Antibody Fv variants against ribosome-binding factor A

The surface this antibody covers on ribosome-binding factor A, from Chloroflexota, is a largely polar helix near the N-terminus, together with the neighbouring β-strands and nearby loops. The structures and binding effects described here are all computed, and none has been measured.

Target sequence: MTWRMERVNSTLRQEISSIILTVLKDPKLASIVSVIDVDTTKDLRSAKVYVSIYGDTNTKRSTVKALNNASGFISKNISKKLKIKTTPALKFRVDNSISDGSLLTQKISQIVTGNDYEENRT

Starting Fv: VH: QVQLVQSGAEVKKPGASVKVSCKASGYTSERSKINWMRQAPGQGLEWMGWIKTFRGTTTYADKFQGRVTFTLDTSISTAYMELSRLRSDDTAVYYCARADPSLFDALLYWGQGTLVTVSS VL: DVVMTQSPLSLPVTLGQPASISCRSSQSLLASFGKNLLHWYLQKPGQSPQLLIYLASNRLSGVPDRFSGSGSGTDFTLKISRVEAEDVGVYYCMQTLDPPHTFGQGTKLEIK

Structure prediction before any mutation:
Amino acid sequence: MTWRMERVNSTLRQEISSIILTVLKDPKLASIVSVIDVDTTKDLRSAKVYVSIYGDTNTKRSTVKALNNASGFISKNISKKLKIKTTPALKFRVDNSISDGSLLTQKISQIVTGNDYEENRT
Amino acid sequence: QVQLVQSGAEVKKPGASVKVSCKASGYTSERSKINWMRQAPGQGLEWMGWIKTFRGTTTYADKFQGRVTFTLDTSISTAYMELSRLRSDDTAVYYCARADPSLFDALLYWGQGTLVTVSS
Amino acid sequence: DVVMTQSPLSLPVTLGQPASISCRSSQSLLASFGKNLLHWYLQKPGQSPQLLIYLASNRLSGVPDRFSGSGSGTDFTLKISRVEAEDVGVYYCMQTLDPPHTFGQGTKLEIK
């Protein structure tokens, strides 16, 4: 019953992640943002998108602001790709439960730099 | 570091209910999913559903819908699975496991398992 | 639901020899962002399962490098380059692309 909504959430998580990686064409953004969870309302009109962001508090704040400024563009791309009339309005929120810990940092660095991560981050 | 400790083995009669606890310790993500699986003797793993730790939102596998309830007591970092109207084919080891969202819901931390025996 | 099919279901191996376990899904596990949402677990005798490989090919920290995962889309393989006694147990693949998340039937690895 409610797990039909979890399929919607899973689909949105995938498509939002794809758009951040490929359509926004900002490799820096793709390297610092991970979509952790999506909570869509039952009426499919809105969805909260929880993201983990590598960086300090200012980086997290500015990145979430940029994602929210792009939310209409992201929603439009999802609607176009899935050929659906109703795409939820997206609201991006920082998830602080995964801190700037070494696990997330190592994953982001591996995606961006391969074996060469570095002084540019300081 | 992160550990999931489950309640002890239980023996139940058909028609009864069982409630298994899963207590988390160590560092935990507020936005993770506690998954419940079971494993009948000599059988593979069967996914029962999850509970999201932030809002308590539950998702149940169709097979268990209407018989299983997941709850949280966040004050003691404990998730619960209650299975009602037990049958002999509910005899299994029940596992909790925590999905890691940064690993796209791979089940990184597992409880030790709880044997539930339903004797006919 | 995504059906996960493992083969073989029973895998007797001579100590020190390679082992290979196949996992096939009823639909592609390649997510839109370019990762395969397929994970491998080992359940040693009398223990709970433990994560070995996540996202098809990434070893979890502490997992020996004799374990490797490969594959994409619908076909995945777990390889052990030289089987050791501690590798005995049941191996499961699991997909997290599409709820409900599903496991393969398991592959029981035994030393001959």
């Amino acid at each position: 019953m409610t797990w039909r909504m979890e399929r919607v959430n899973s689909t949105l998580r995938q498509e939002i992640s794809s758009i951040i990686l490929t359509v926004l064409k900002d490799p820096k953004l793709a390297s610092i943002v991970s979509v952790i969870d999506v909570d869509t309302t039952k009426d499919l009109r809105s969805a909260k998108v929880y993201v983990s962001i590598y960086g300090d508090t200012n980086t997290k704040r500015s990145t979430v602001k940029a994602l929210n400024n792009a939310s209409g563009f992201i929603s439009k791309n999802i609607s176009k790709k899935l050929k659906i009339k109703t795409t939820p309005a997206l609201k991006f929120r920082v998830d602080n439960s995964i801190s700037d810990g070494s696990l997330l940092t190592q994953k982001i660095s591996q995606i961006v730099t391969g074996n060469d991560y570095e002084e540019n981050r300081t | 570091q992160v550990q999931l400790v489950q309640s002890g083995a239980e023996v139940k009669k058909p028609g009864a209910s069982v409630k298994v606890s899963c207590k988390a310790s160590g560092y935990t993500s507020e936005r993770s999913k506690i998954n419940w699986m079971r494993q009948a003797p000599g059988q593979g793993l069967e996914w029962m559903g999850w509970i999201k730790t932030f809002r308590g939102t539950t998702t149940y596998a169709d097979k268990f819908q209407g018989r299983v309830t997941f709850t949280l007591d966040t004050s003691i970092s404990t998730a619960y699975m209650e299975l009602s109207r037990l049958r002999s084919d509910d005899t299994a080891v029940y596992y909790c496991a925590r999905a890691d969202p940064s690993l796209f819901d791979a089940l990184l931390y597992w409880g030790q398992g709880t044997l539930v025996t339903v004797s006919s | 639901d995504v059906v996960m099919t493992q083969s073989p279901l029973s895998l007797p191996v001579t100590l020190g020899q390679p082992a290979s376990i196949s996992c096939r899904s009823s639909q592609s596990l390649l997510a839109s962002f370019g990762k395969n949402l397929l994970h491998w677990y080992l359940q040693k005798p009398g223990q709970s399962p433990q994560l070995l490989i996540y996202l098809a090919s990434n070893r979890l920290s502490g997992v020996p490098d004799r374990f490797s995962g490969s594959g994409s889309g619908t076909d995945f393989t777990l390889k052990i380059s030289r089987v050791e006694a501690e590798d005995v147990g049941v191996y499961y693949c699991m997909q997290t692309l599409d709820p409900p998340h599903t496991f393969g039937q398991g592959t029981k690895l035994e030393i001959k």

Numbering runs sequentially along each chain and follows no antibody scheme. Binder residues are marked VH or VL, and unmarked residues belong to the target. Each step is made on the best design so far and compared with it.

Step 1 is VH p.Leu103Phe, in CDR-H3, where the leucine has no consistent contact with the target. If this is engineered into the binder, the target is predicted to find it an essentially unchanged partner. The pose shifts and the ring rests against the target's own Leu103, but that contact apparently adds little. The starting design stays.

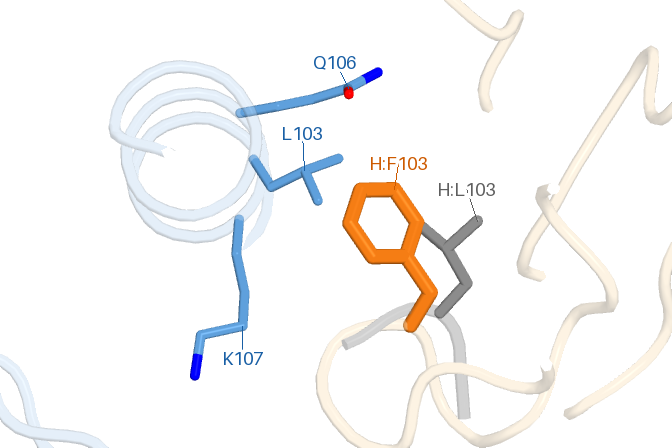
VH p.Leu103Phe, with the old side chain in gray, the new one in orange, and target Leu103, Gln106 and Lys107 in blue. Each close-up shows one of several predicted models, with close polar atoms joined by dashes; the text follows the consensus of the predictions, so the two can differ.

Step 2 is VH p.Ser102Leu, at the adjacent CDR-H3 position, whose serine also lacks a steady partner. If the binder undergoes this substitution, its complex with the target is expected to form more readily. The leucine packs against target Ile98, Ser102, Leu103 and Gln106. As the pose adjusts, VH Trp47 reaches Trp3, and VH Lys33 is no longer close to the like charge of Arg13. Burial of nonpolar surface and relief of that repulsion could both contribute. VH Leu102 is carried forward.

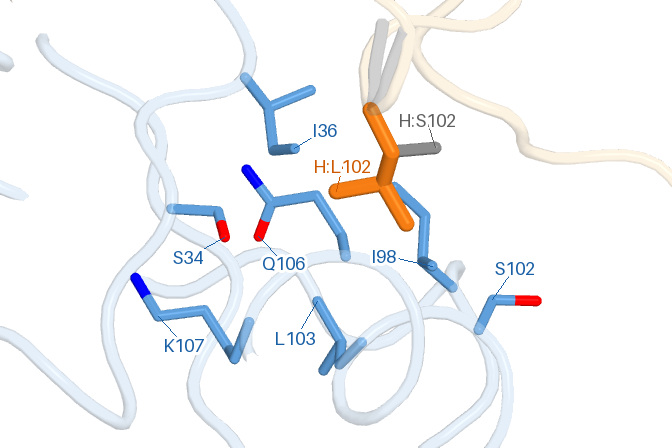
VH p.Ser102Leu, shown with target residues including Ile98, Ser102, Leu103 and Gln106.

Step 3 logs VL p.Pro100Val, in CDR-L3, where the proline lies against Trp3. Predicted affinity for the target: improved. Valine touches the same tryptophan, while the pose shifts so that VH Leu102 trades target Ser102 and Leu103 for Ile36, and VH Trp47 leaves Trp3. These contacts do not clearly explain the gain, though removing one of two consecutive prolines may let the loop settle more comfortably. VL Val100 joins the best design so far.

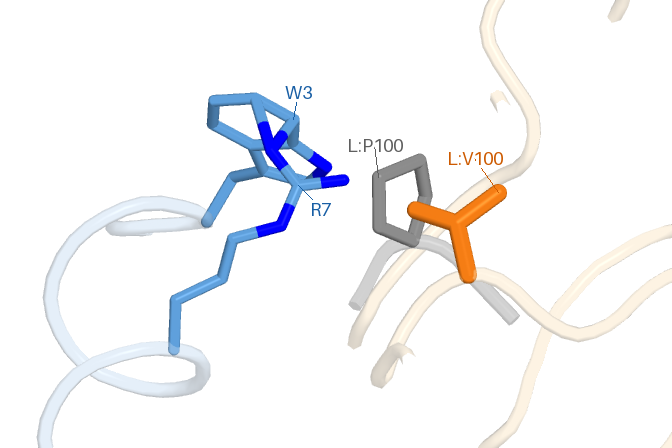
VL p.Pro100Val, with target Trp3 and Arg7.

Step 4 is VL p.Leu97Phe, at a CDR-L3 residue that hydrogen-bonds to Ser10 through the backbone. The computed call: no real difference. The bond survives a shift in pose, as it can when it does not depend on the side chain, and the ring adds packing on Gln14 to no evident benefit. The leucine stays.

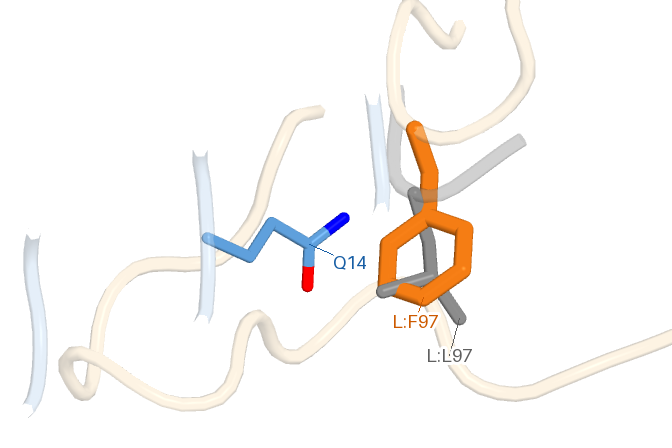
VL p.Leu97Phe, with target Gln14.

Step 5 is VL p.Phe33Ser, which removes a CDR-L1 ring lying along Gln14, Ser17 and Ser18 of the helix. With this engineered in, the target should, by prediction, find the binder much the same partner. The serine hydrogen-bonds to Gln14, while the shifted pose loses the backbone bond between VL Ser32 and Gln14 and the contact of VH Leu102 with Ile36. On so polar a surface, a hydrogen bond may make up for lost packing. The substitution is not kept.

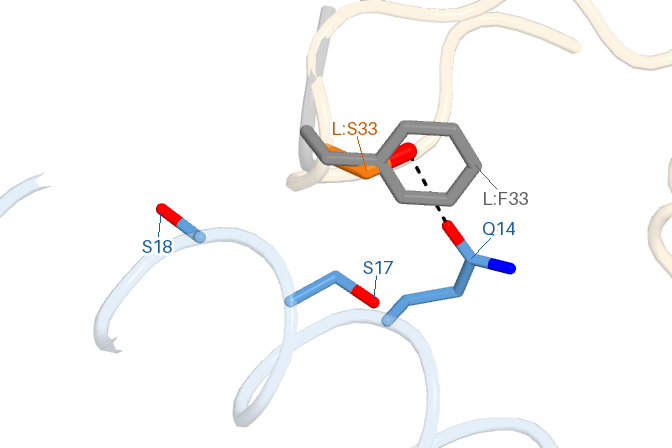
VL p.Phe33Ser, with target Gln14, Ser17 and Ser18.

Step 6 is VH p.Ser29Asp, in CDR-H1, where the serine only grazes Asp95. After this substitution, the complex is predicted to form about as readily. The pose moves and the aspartate just brushes Ser97, so the position is probably too peripheral for its charge to matter much. Serine is retained.

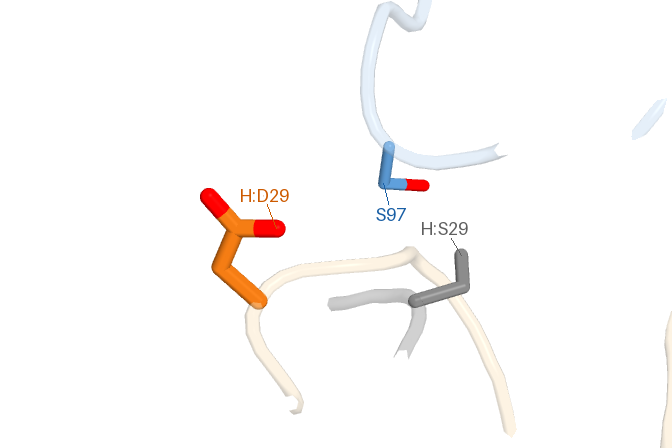
VH p.Ser29Asp, with target Ser97 and the old binder overlaid on the new pose.

Step 7 logs VH p.Glu30Leu, replacing a CDR-H1 glutamate that rests on Ser97. Modelled affinity: maintained. Leucine rests on the same serine despite a shift in pose, which suggests that this contact needs no carboxylate. The best design so far keeps its glutamate.

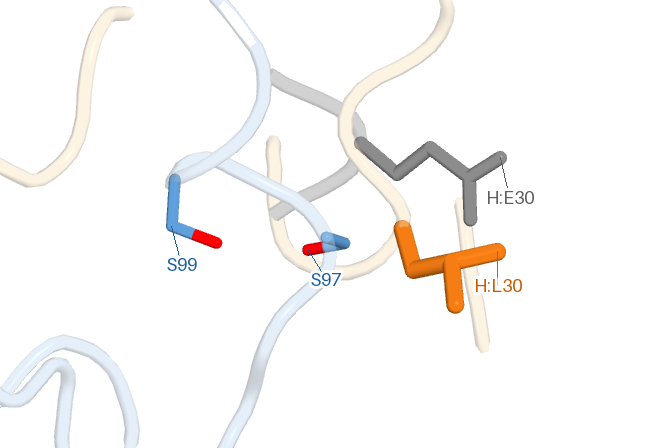
VH p.Glu30Leu, with target Ser97 and Ser99.

Step 8 is VL p.Asp98Glu, lengthening a CDR-L3 acid that forms a salt bridge with Arg7. The predicted call: about level. Glutamate makes the same bridge, and VH Leu102 slips off Ile36 as the pose adjusts. A flexible arginine can presumably meet either length of acid. The aspartate remains.

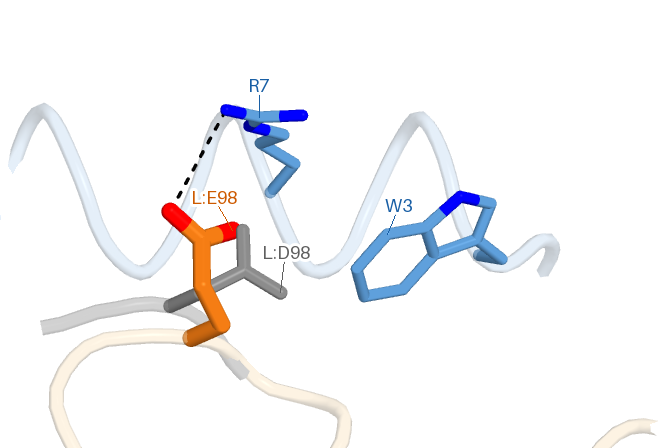
VL p.Asp98Glu, with target Trp3 and Arg7.

Step 9 is VH p.Tyr27Arg, at a CDR-H1 tyrosine in glancing contact with target Ile98 and Leu103. If arginine is engineered in here, the target is expected to find the binder neither tighter nor looser. In the shifted pose the arginine only skims Gly101. Neither side chain seems engaged enough to matter, and the tyrosine stays.

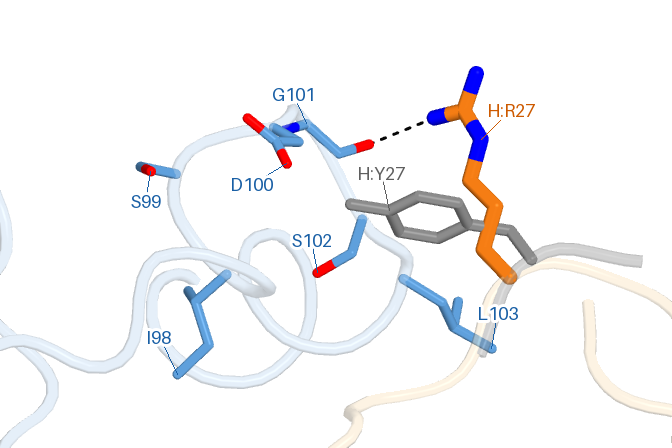
VH p.Tyr27Arg, with the target stretch from Ile98 to Leu103.

Step 10 combines VH p.Arg31Asp and VH p.Leu102Lys. The CDR-H1 arginine packs against Tyr50 and Asp95, and the CDR-H3 leucine against Ile36. If the binder undergoes both, the modelled complex forms about as readily, although in a different pose. VH Asp31 hydrogen-bonds to Ser97 and touches Ile98, but sits near the like charge of Asp95. VH Lys102 hydrogen-bonds to the backbone of target Ala30 and Ser31 and lies against Ser34. The new bonds may offset the repulsion and lost packing, but the two substitutions cannot be judged separately. Neither is kept.

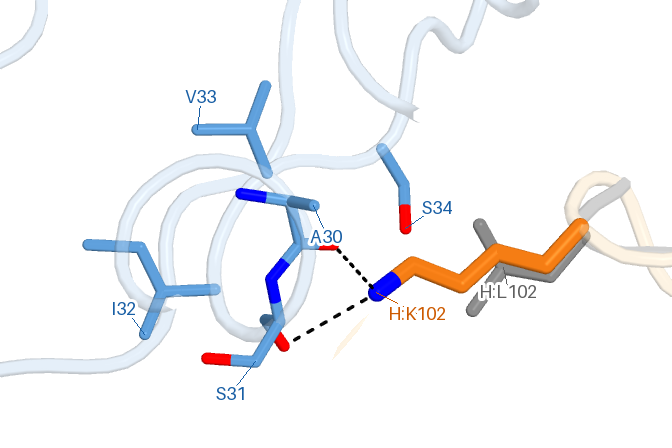
VH p.Leu102Lys, with target Ala30 through Ser34 and the old binder overlaid on the new pose.

Step 11 logs VH p.Arg31His with VH p.Thr59Glu. The arginine again starts on Tyr50 and Asp95, while the CDR-H2 threonine hardly reaches Trp3 and Glu6. Predicted affinity: improved. VH His31 keeps the arginine's partners and adds Ile36 and Asp37 on the strand, and VH Glu59 packs against Arg4 and forms a salt bridge with it. The pose shifts, bringing VH Phe54 onto Tyr50 and giving VH Tyr60 a backbone hydrogen bond with Arg4, although VH Glu30 now lies near the negative Asp95. A compact ring may suit the strand surface, and an acid is a natural partner for Arg4, but either substitution or both could be responsible. Both are carried forward.

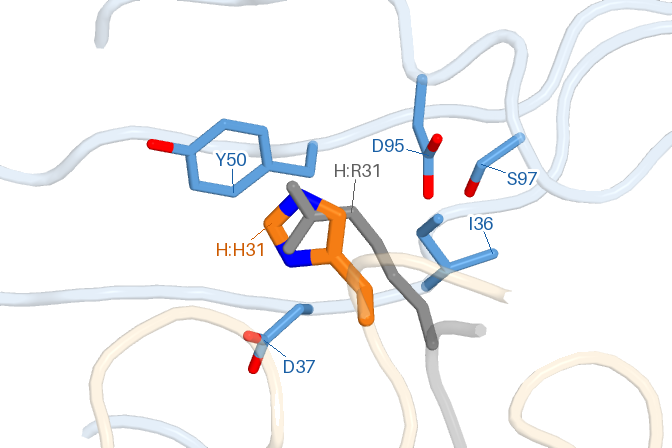
VH p.Arg31His, with target Ile36, Asp37, Tyr50, Asp95 and Ser97.

Step 12 pairs VH p.Leu103Asp with VL p.Leu97Ile. The VH leucine has no lasting target contact, and the VL leucine has its backbone bond with Ser10. The computed call: no clear difference. VH Asp103 packs against target Ser102 and Leu103 and hydrogen-bonds to the latter's backbone, while VL Ile97 only grazes Ser10 and Gln14. With the shift in pose, VH His31 gains a hydrogen bond to Asp95, but VH Asp105 loses its salt bridge with Arg13. Gains and losses plausibly cancel, and the pair is set aside.

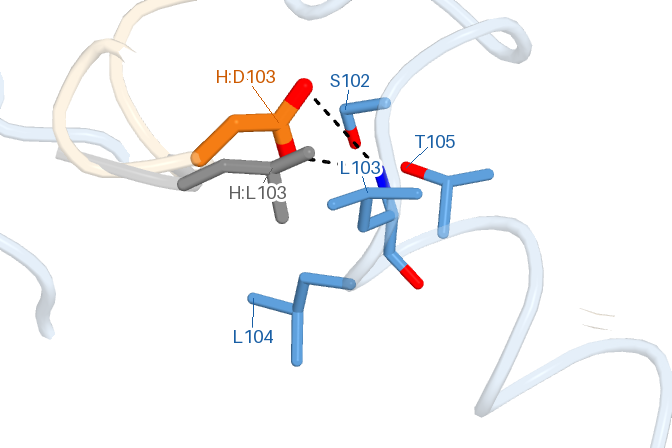
VH p.Leu103Asp, with target Ser102, Leu103, Leu104 and Thr105.

Step 13 is VL p.Leu97Phe again, now in the design carrying VH His31 and VH Glu59, where the leucine still has its backbone bond with Ser10. With the ring engineered in, the target is predicted to find an equivalent partner. As in step 4, the bond holds and the ring meets Gln14, so this extra packing seems worth little in either background. Leucine is retained.

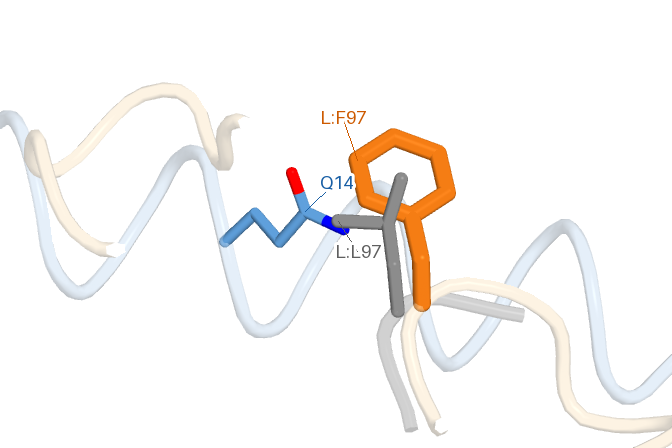
VL p.Leu97Phe, shown alongside target Gln14.

Step 14 is VH p.Asp100Asn, which neutralizes a CDR-H3 residue with no stable contact on the target. If the binder undergoes this change, the complex is expected to form as readily as before. Asparagine finds no partner either, so the charge here appears to matter little to the interface. The aspartate stays.

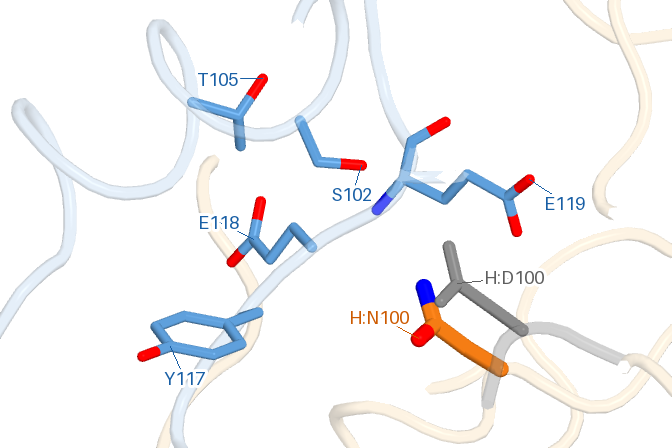
VH p.Asp100Asn, with target Ser102, Thr105, Tyr117, Glu118 and Glu119.

Step 15 logs VH p.Glu30Lys together with VL p.Leu97Phe. The glutamate sits near Asp95 and has both packing and a backbone hydrogen bond with Ser97, while the leucine bonds to Ser10. Computed affinity: maintained. The pose shifts, VH Lys30 keeps both Ser97 interactions without the like-charge pairing, and VL Phe97 keeps the Ser10 bond. Since the phenylalanine alone is neutral, the repulsion from Asp95 probably costs little, perhaps because water screens it. Neither substitution goes forward.

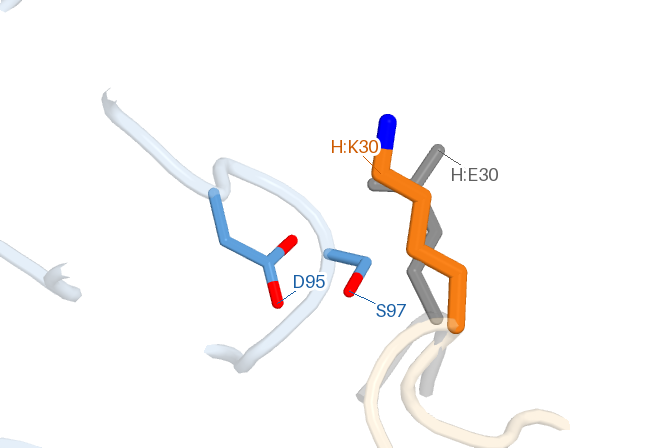
VH p.Glu30Lys, with target Asp95 and Ser97.

Step 16 is VH p.Phe104Trp, enlarging a CDR-H3 ring that lies against Arg13. The predicted call: better. With a shift in pose, the tryptophan holds on to Arg13 and extends over Gln14 and Ser17. The likely reason is that the broader indole spans a full turn of the helix, adding contact without giving up the original one. VH Trp104 is kept.

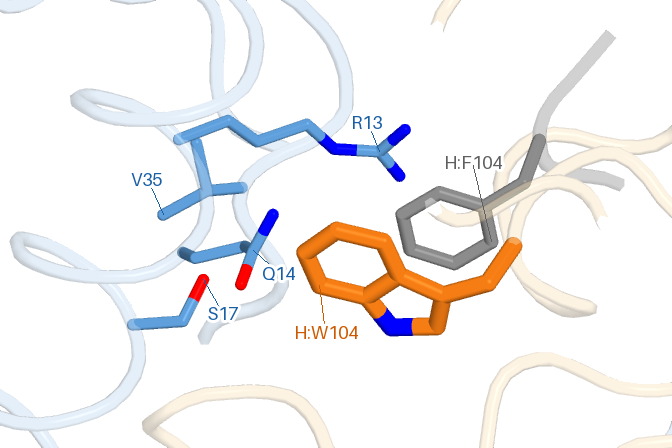
VH p.Phe104Trp, with target Arg13, Gln14, Ser17 and Val35.

The best design overall is the one from step 16, carrying VH p.Arg31His, VH p.Thr59Glu, VH p.Ser102Leu, VH p.Phe104Trp and VL p.Pro100Val. It ranks far above the starting Fv in the predictions, and its interface is modelled with confidence.

Final Fv: VH: QVQLVQSGAEVKKPGASVKVSCKASGYTSEHSKINWMRQAPGQGLEWMGWIKTFRGTTEYADKFQGRVTFTLDTSISTAYMELSRLRSDDTAVYYCARADPLLWDALLYWGQGTLVTVSS VL: DVVMTQSPLSLPVTLGQPASISCRSSQSLLASFGKNLLHWYLQKPGQSPQLLIYLASNRLSGVPDRFSGSGSGTDFTLKISRVEAEDVGVYYCMQTLDPVHTFGQGTKLEIK

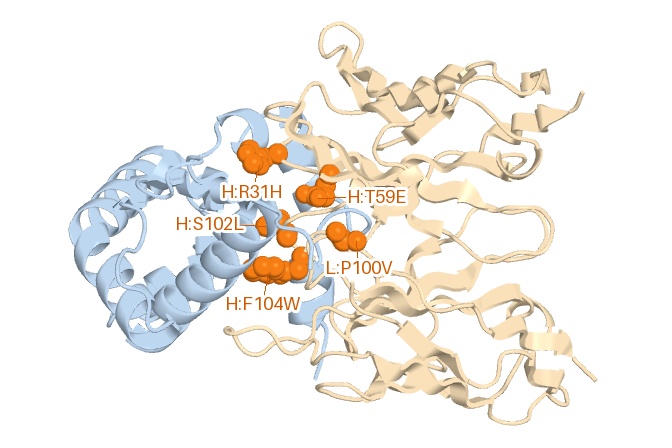
The whole final complex, with the target in pale blue, the binder in pale orange, and the side chains that differ from the start as orange spheres.

What the predictions favor against this target is, first, acidic partners for the arginines near its N-terminus. VH Glu59 and VH Asp62 pair with Arg4, VL Asp1 and VL Asp98 with Arg7, and VH Asp105 with Arg13, and either acid serves at VL position 98. In the other direction, VH Lys52 bridges to Glu6 and Asp37, and VH Arg55 to Asp39. Most of these residues are never varied, so their importance is inferred from the modelled structure.

The predictions also favor well-placed packing: a large aromatic at VH position 104 across Arg13, Gln14 and Ser17, and histidine at VH position 31 against Ile36, Asp37 and Tyr50, the latter supported only in combination with VH Glu59. Valine is preferred to proline at VL position 100, where it ends up against Arg4. Leucine is preferred to serine at VH position 102, although its early contacts do not persist in the final complex.

No variant here is predicted to be clearly worse, so the things to avoid are changes that buy nothing. These include extra bulk at VL position 97 or VH position 103, and charge changes at VH positions 27, 29, 30 and 100. Be wary, too, of new contacts that come at the expense of existing ones, such as the salt bridge to Arg13.